Editing a helical minibinder against a MarR family regulator

The target was a MarR family DNA-binding transcriptional regulator from Microlunatus, or possibly one domain of it. Every structure and outcome described here was computed, and none comes from a binding measurement.

Target sequence: MAERSNDAGDDAQDHIAYQTRRLQQVLRRTGDAALQTTGLTLAQYTVLQAIARTPDVSSAQIARDCNVSRQSLQELMRVLRSSGYVRVVEQSGKGRALPIRITPEGRKVLRKADRAVGRVEDRMIAGISEAEVARVVELLRRCARNVEAI

Starting design: SSEEAKREFRRDFRREWNDKAAEYERLREAGASPERLGAKLEDMFAFRFVMYVLFRVLFGSSS

Here is the predicted structure of the unmutated complex.
């Protein structure tokens, strides 16, 4: 009858894989919850951040920065515009590169959203040292390399 | 090294993001409903958000 001396190793593998997936799922759920008071979805928040970082950005540039098609971006942009958080600068010129500008209302909601997300980030590693975080990163990288070696 | 780990993270993120973006385009070309396309787009950006948070927390903001 074979000993079960390696059952602890099997349990560790299951726990590592489970906890990695769980962390990602918890972050998504908590991020959505953190943004509820703002009314933004995670997608809207991400696009609004990109617009705020680049004054007078075009929709083509945002699409490149986010690595999505311009068509995929159009629906998110429509919601942000209808919410009053961004506007298209409709100055003369008639050019095709109409600048997009975050509004004061957009900046206000973005600051609120940034604070809420920042609390999630701070809570995630509360009480965990930088050395402990670095160790976890290295161990997960070793696990990934072991699997890739097949 | 920390810089090597960051490059690996960014590479793996880009690969998975591109796969998700290609899947979205396939659904759109196949005539998926606006509701399904919207849900898929939200899922893609939720993935991006999670990876962004993980990158900042795990590697620190050396701003």

The starting design had 63 residues and met the target with two helices. On the first, W17 and N18 hydrogen-bonded around target C66 and N67, and E8 formed a salt bridge with target R141. The second laid L41, F45, F49, V50, V53, L54, V57 and L58 along a largely hydrophobic stretch of the target, while D43 and R56 paired with target R28 and E121. Each mutant was made from the best design so far, called the working design, and compared with it. Edits always refer to binder positions.

1. With V57→Y, binding to the target dropped sharply, per the model. On the second helix, valine had packed against target E121, M124 and I125. Tyrosine kept those neighbours, reached target V133 and hydrogen-bonded to the backbone of E121, but binder R48 and F59 lost their packing. The large ring may have shifted the helix, costing more than it gained. V57 stayed.

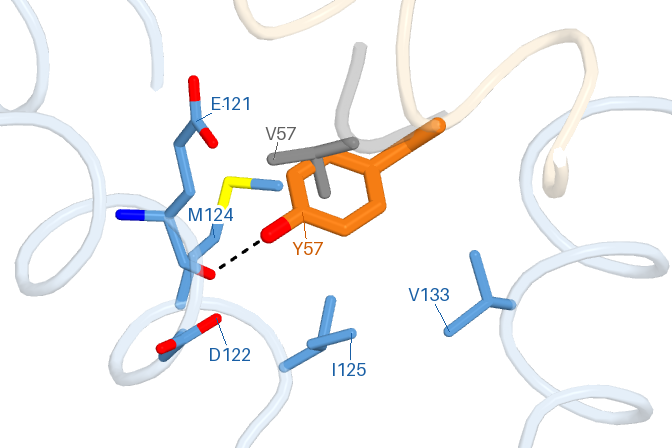
V57→Y near target E121, M124, I125 and V133, with the old side chain gray, the new one orange and target residues blue. The close-ups each come from a single predicted structure, whose polar contacts are dashed; the text follows the consensus of the predictions, so the two can differ.

2. For Y24→H with L58→F, predicted binding was higher. On the first helix, histidine only grazed target S72, where tyrosine had packed. Near the end of the second, phenylalanine met target V137 as leucine had. A broader nonpolar face might cover that valine better, but the contacts did not show which edit helped. Both entered the working design.

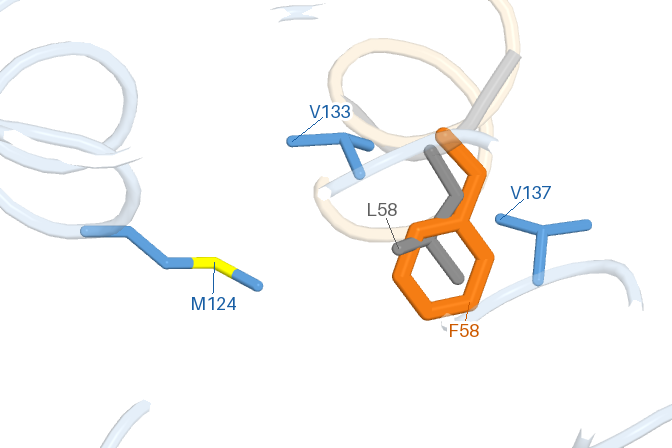
L58→F beside target M124, V133 and V137.

3. Adding E42→W and R48→W was expected to make binding much weaker. Glutamate had hydrogen-bonded to target T41, and arginine had brushed target T46, D65 and C66. The model could not place this mutant reliably. Two bulky rings may have crowded the second helix, though neither could be blamed alone, and both were dropped.

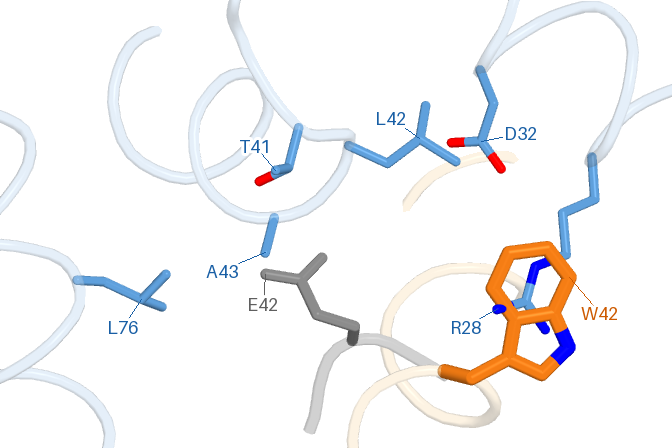
E42→W laid onto the earlier design's pose, near target T41, L42 and A43.

4. The R48→F and V50→F substitutions greatly reduced predicted affinity. F48 packed on target T46, while F50 kept valine's contacts with target Q24 and L27 but exchanged R28 for L23. Binder L41 and F45 came away from target L76, and binder M51 from Q24. This suggested that the added bulk had displaced the helix, and the pair was discarded.

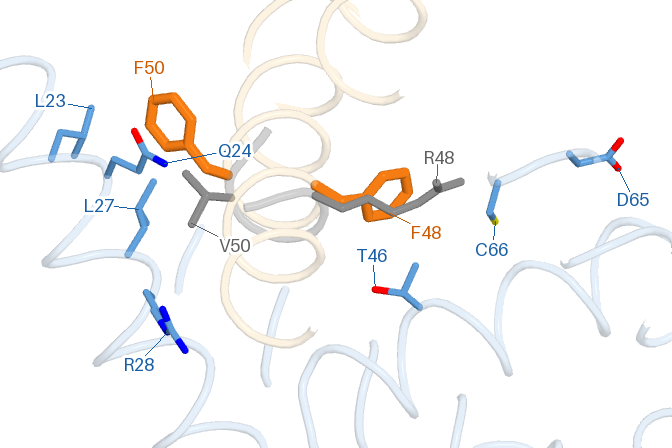
V50→F and R48→F with target L23, Q24, L27, R28 and T46.

5. On this prediction, R48→M made binding stronger. Arginine had only skimmed its neighbours, whereas methionine packed on target T46. Binder Y52 also gained packing on target Q49, although binder L41 and E42 lost some. A flexible, uncharged chain plausibly suited this spot. Phenylalanine had reached T46 too, but its companion edit prevented a fair comparison. M48 was carried forward.

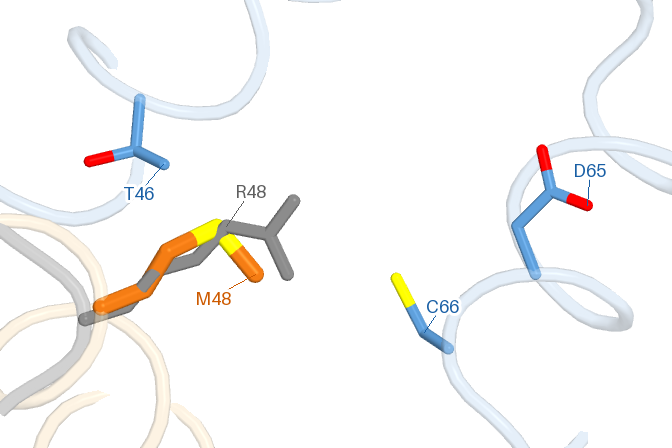
R48→M beside target T46, D65 and C66.

6. Against the target, R28→L with D43→W made for a far worse predicted binder. The binder's R28, on the first helix, had only slight contact with target S69, while D43 had formed a salt bridge with the target's own R28. No dependable pose emerged. Losing that charge pair was a likely cause, though the edits were not separated. Neither was kept.

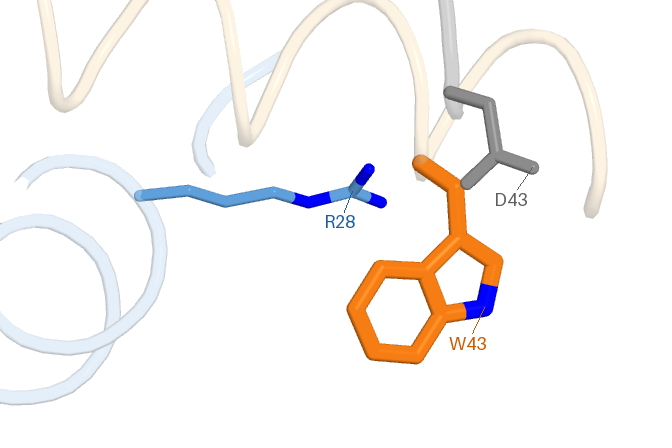
D43→W laid onto the earlier design's pose, next to target R28.

7. With F49→T, modelled binding dropped. From the middle of the second helix, phenylalanine had spanned target G31, L42, Y45 and V117. Threonine kept L42 and Y45 and hydrogen-bonded to target T46, but no longer reached G31 or V117. The new polar contact apparently could not replace a ring filling a hydrophobic pocket, so F49 remained.

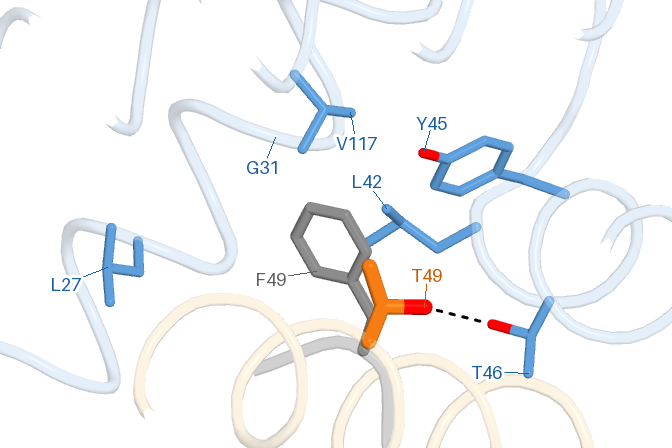
F49→T among target G31, L42, Y45, T46 and V117.

8. For E4→M with D43→Y, predicted binding was much lower. E4, near the binder's N-terminus, had been only marginally in touch with target R141, and tyrosine could not supply the negative charge that D43 offered target R28. The pose was again uncertain. Two pairs of edits had now removed D43 with similar results, which implicated its salt bridge without isolating it. The working design was unchanged.

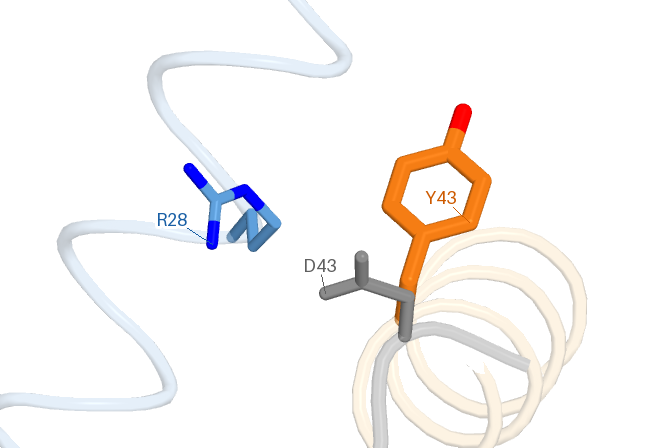
D43→Y next to target R28.

9. Adding E8→D was expected to make binding essentially no different. Although one carbon shorter, aspartate preserved the first helix's salt bridge with target R141. A close approach between like charges, binder D12 and target E148, also disappeared, to no evident benefit. Either acid seemed adequate here, and E8 was retained.

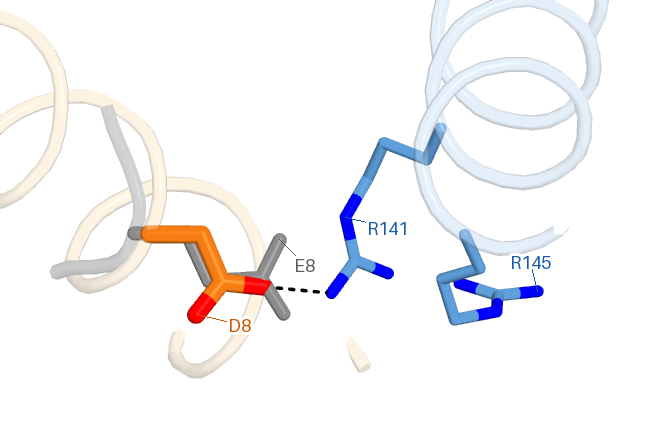
E8→D with target R141 and R145.

10. The A46→L and V57→S substitutions reduced predicted affinity severely. Alanine had packed on target R28, and valine on target E121 and M124. The mutant could not be positioned with confidence. Leucine may have been too large for a close-fitting site, or serine too small and polar to cover the methionine. Both edits were set aside.

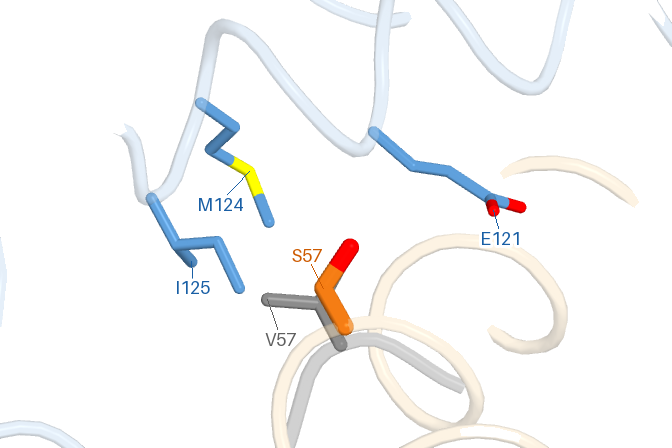
V57→S near target E121, M124 and I125.

11. On this prediction, F58→H made binding much weaker. Histidine still packed on target V137, but binder M51, Y52 and L54 lost contact with target Q24, Q49 and L23, respectively. A new salt bridge from binder E8 to target R145 did not compensate. The polar ring probably suited this greasy patch less than either phenylalanine or leucine, and F58 stayed.

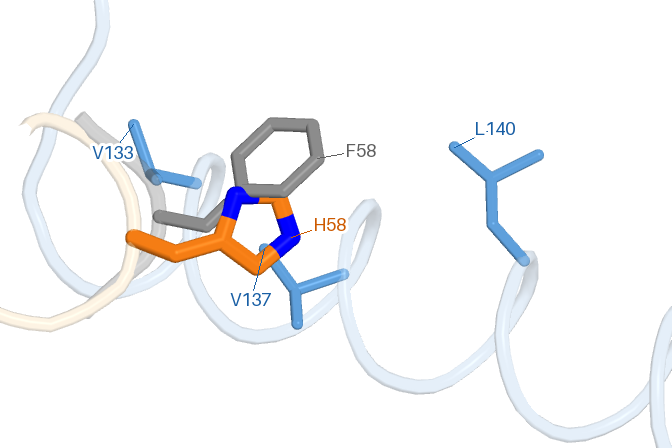
F58→H beside target V133, V137 and L140.

12. Against the target, A21→V with G38→H made for a better predicted binder. On the first helix, valine kept alanine's contact with target N67 and added V68. On the second, histidine packed on target E75 and L76, where glycine had made no lasting contact. Binder E42 also gained packing on target T41 and A43, while binder Y52 left Q49. Both edits seemed to fill unused space, so credit could not be divided. Both joined the working design.

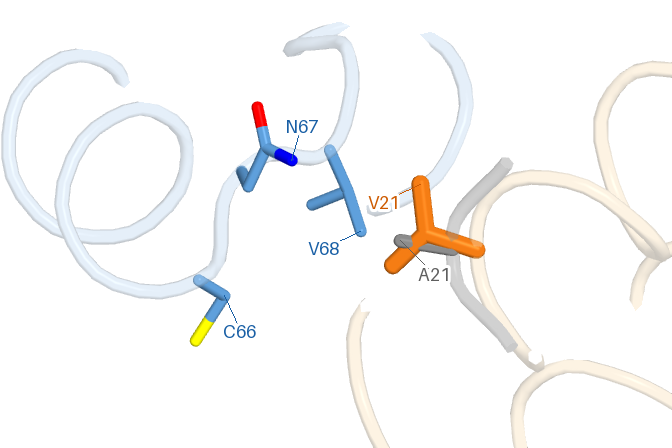
A21→V with target C66, N67 and V68.

13. With V53→I, binding held about steady, per the model. Both side chains packed on target L27 and E121, so the extra carbon found no new partner. Target R53 lost a hydrogen bond from binder Y52 but also an unfavorable neighbour in binder R56, changes that may have offset each other. V53 was kept.

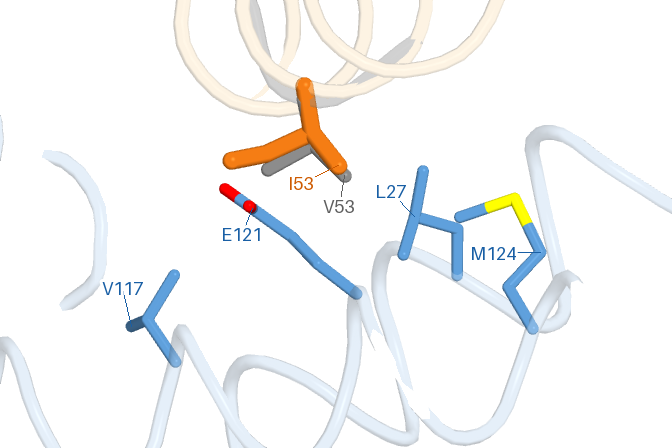
V53→I among target L27, V117, E121 and M124.

14. For W17→V, predicted binding was far lower. Tryptophan had packed on target C66 and hydrogen-bonded to its backbone. Valine, with no side-chain donor and much less reach, packed on target N67 instead. Binder F45 and M48 gained contacts, but L41 and E42 lost theirs with target L73, T41 and A43. The indole appeared to anchor the first helix, and it stayed.

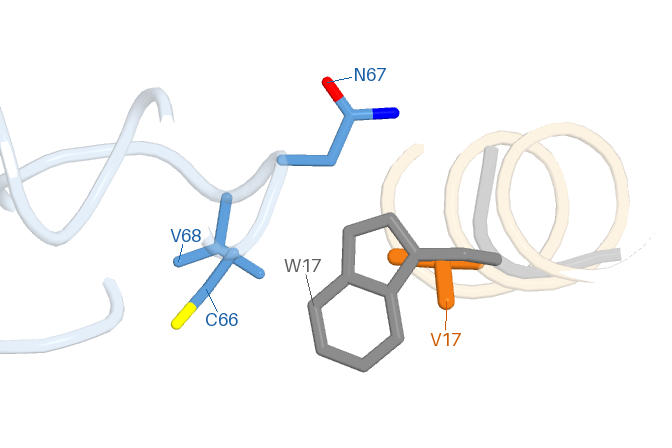
W17→V beside target C66, N67 and V68.

15. Adding E8→D and F45→L was expected to make binding weaker. This time aspartate fell short of a salt bridge with target R141. Phenylalanine had contacted target A43, V47, C66 and L73, of which leucine kept only A43. Since E8→D alone had been neutral on an earlier working design, the underfilled pocket was the likelier cause. Neither edit was adopted.

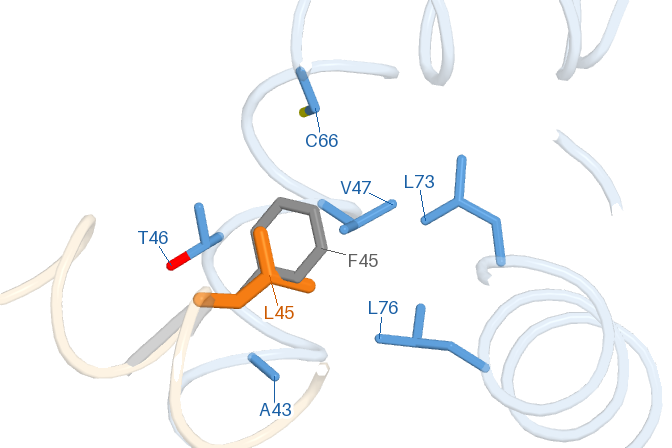
F45→L among target A43, V47, C66 and L73.

16. The H24→M substitution was roughly neutral for predicted affinity. Histidine had only brushed target S72, and methionine packed on target V68 instead. That contact brought no clear gain, suggesting that this first-helix position contributed little with either residue. H24 remained.

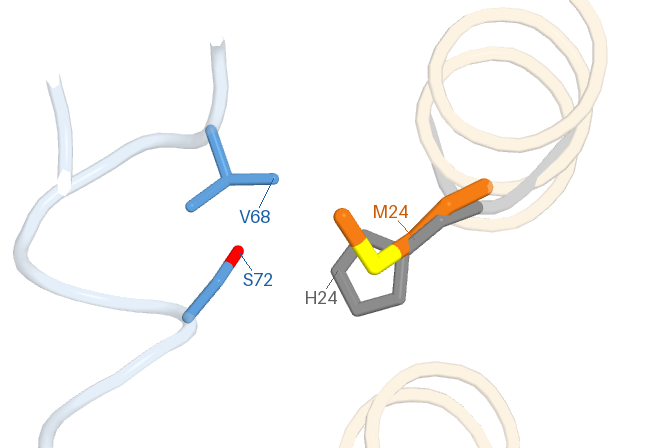
H24→M near target V68 and S72.

17. On this prediction, V50→N made binding far weaker. Valine had packed on target Q24, L27 and R28. Asparagine hydrogen-bonded to the backbone of Q24 but packed only on L27, and binder L54 lost target L23. Burying an amide costs its interactions with water, which one hydrogen bond may not have repaid. Together with mutant 4, this suggested a need for a compact, nonpolar residue, and V50 stayed.

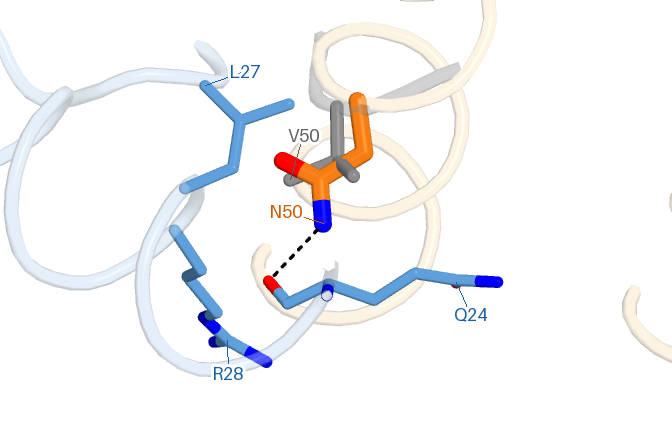
V50→N with target Q24, L27 and R28.

18. Against the target, Y52→H with F58→L left predicted binding about unchanged. Histidine lost tyrosine's hydrogen bond to target R53 and found no steady partner. Leucine still packed on target V137, and binder V57 gained target I125. Unless the edits cancelled out, the hydrogen bond was dispensable and leucine served about as well as phenylalanine, leaving the source of mutant 2's gain uncertain. The working design stood.

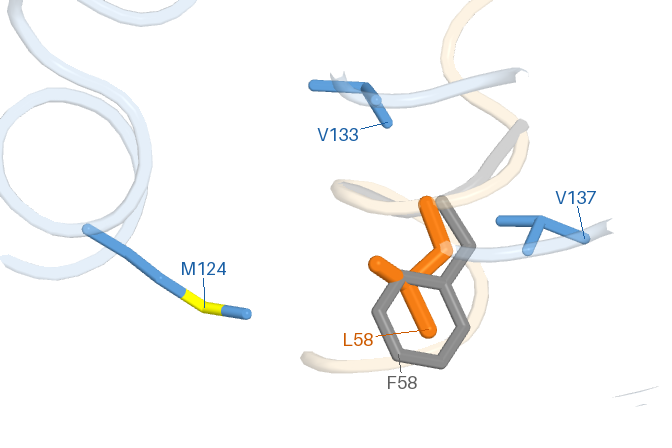
F58→L beside target M124, V133 and V137.

19. With E4→K and L41→E, modelled binding dropped steeply. Position 4 remained only just in contact with target R141, now with a like charge. Glutamate at 41 traded leucine's packing on target L73 for a hydrogen bond to target S72. Binder N18 and E42 lost hydrogen bonds, and H38 left target E75. Placing a charge at a hydrophobic site seemed the larger problem, though it was not tested alone. Both edits were dropped.

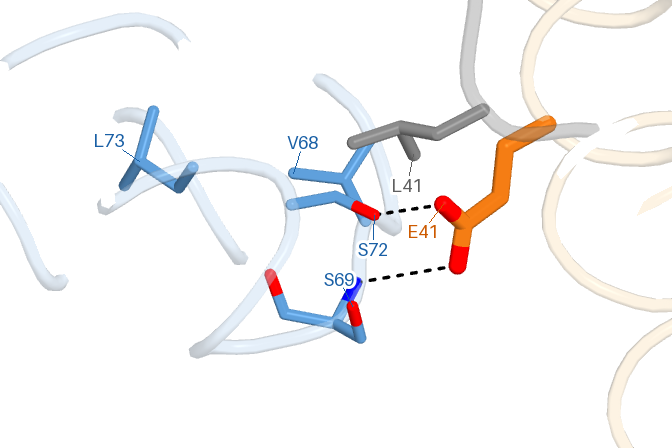
L41→E near target V68, S69, S72 and L73.

The best design overall was mutant 12, carrying A21→V, Y24→H, G38→H, R48→M and L58→F. It had a confidently modelled interface and was predicted to bind far better than the starting design.

Final design: SSEEAKREFRRDFRREWNDKVAEHERLREAGASPERLHAKLEDMFAFMFVMYVLFRVFFGSSS

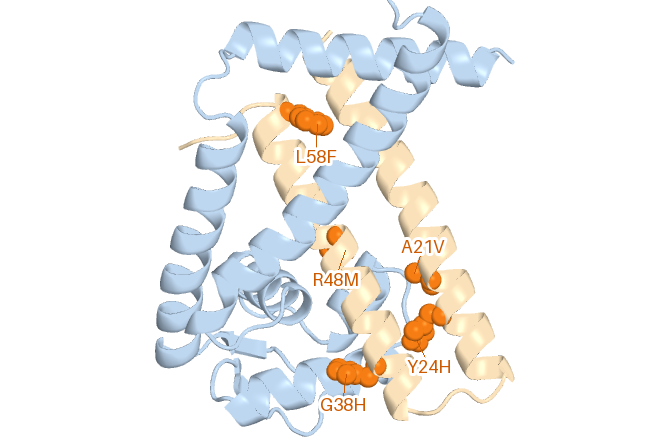
The final complex, with the target pale blue, the binder pale orange and side chains that differ from the start shown as orange spheres.

For this target, the predictions favored a second helix with nonpolar side chains sized to their sites. That meant aromatic rings at binder positions 45 and 49, compact valines at 50 and 57, valine or isoleucine at 53, and phenylalanine or leucine at 58. Methionine was preferred to arginine at 48, and V21 and H38 helped as a pair. On the first helix, the model favored W17 against target C66, accepted either acid opposite target R141, and was indifferent between histidine and methionine at 24. Keeping L41, A46 and an acid at 43 facing target R28 also looked prudent, although that evidence came only from paired edits.

The predictions disfavored shrinking the aromatic anchors, forcing rings into the valine sites at 50 and 57, and putting polar groups on hydrophobic patches. New hydrogen bonds from positions 41, 49, 50 and 57 all came with weaker predicted binding, suggesting that close nonpolar packing was worth more on this surface than an added polar contact.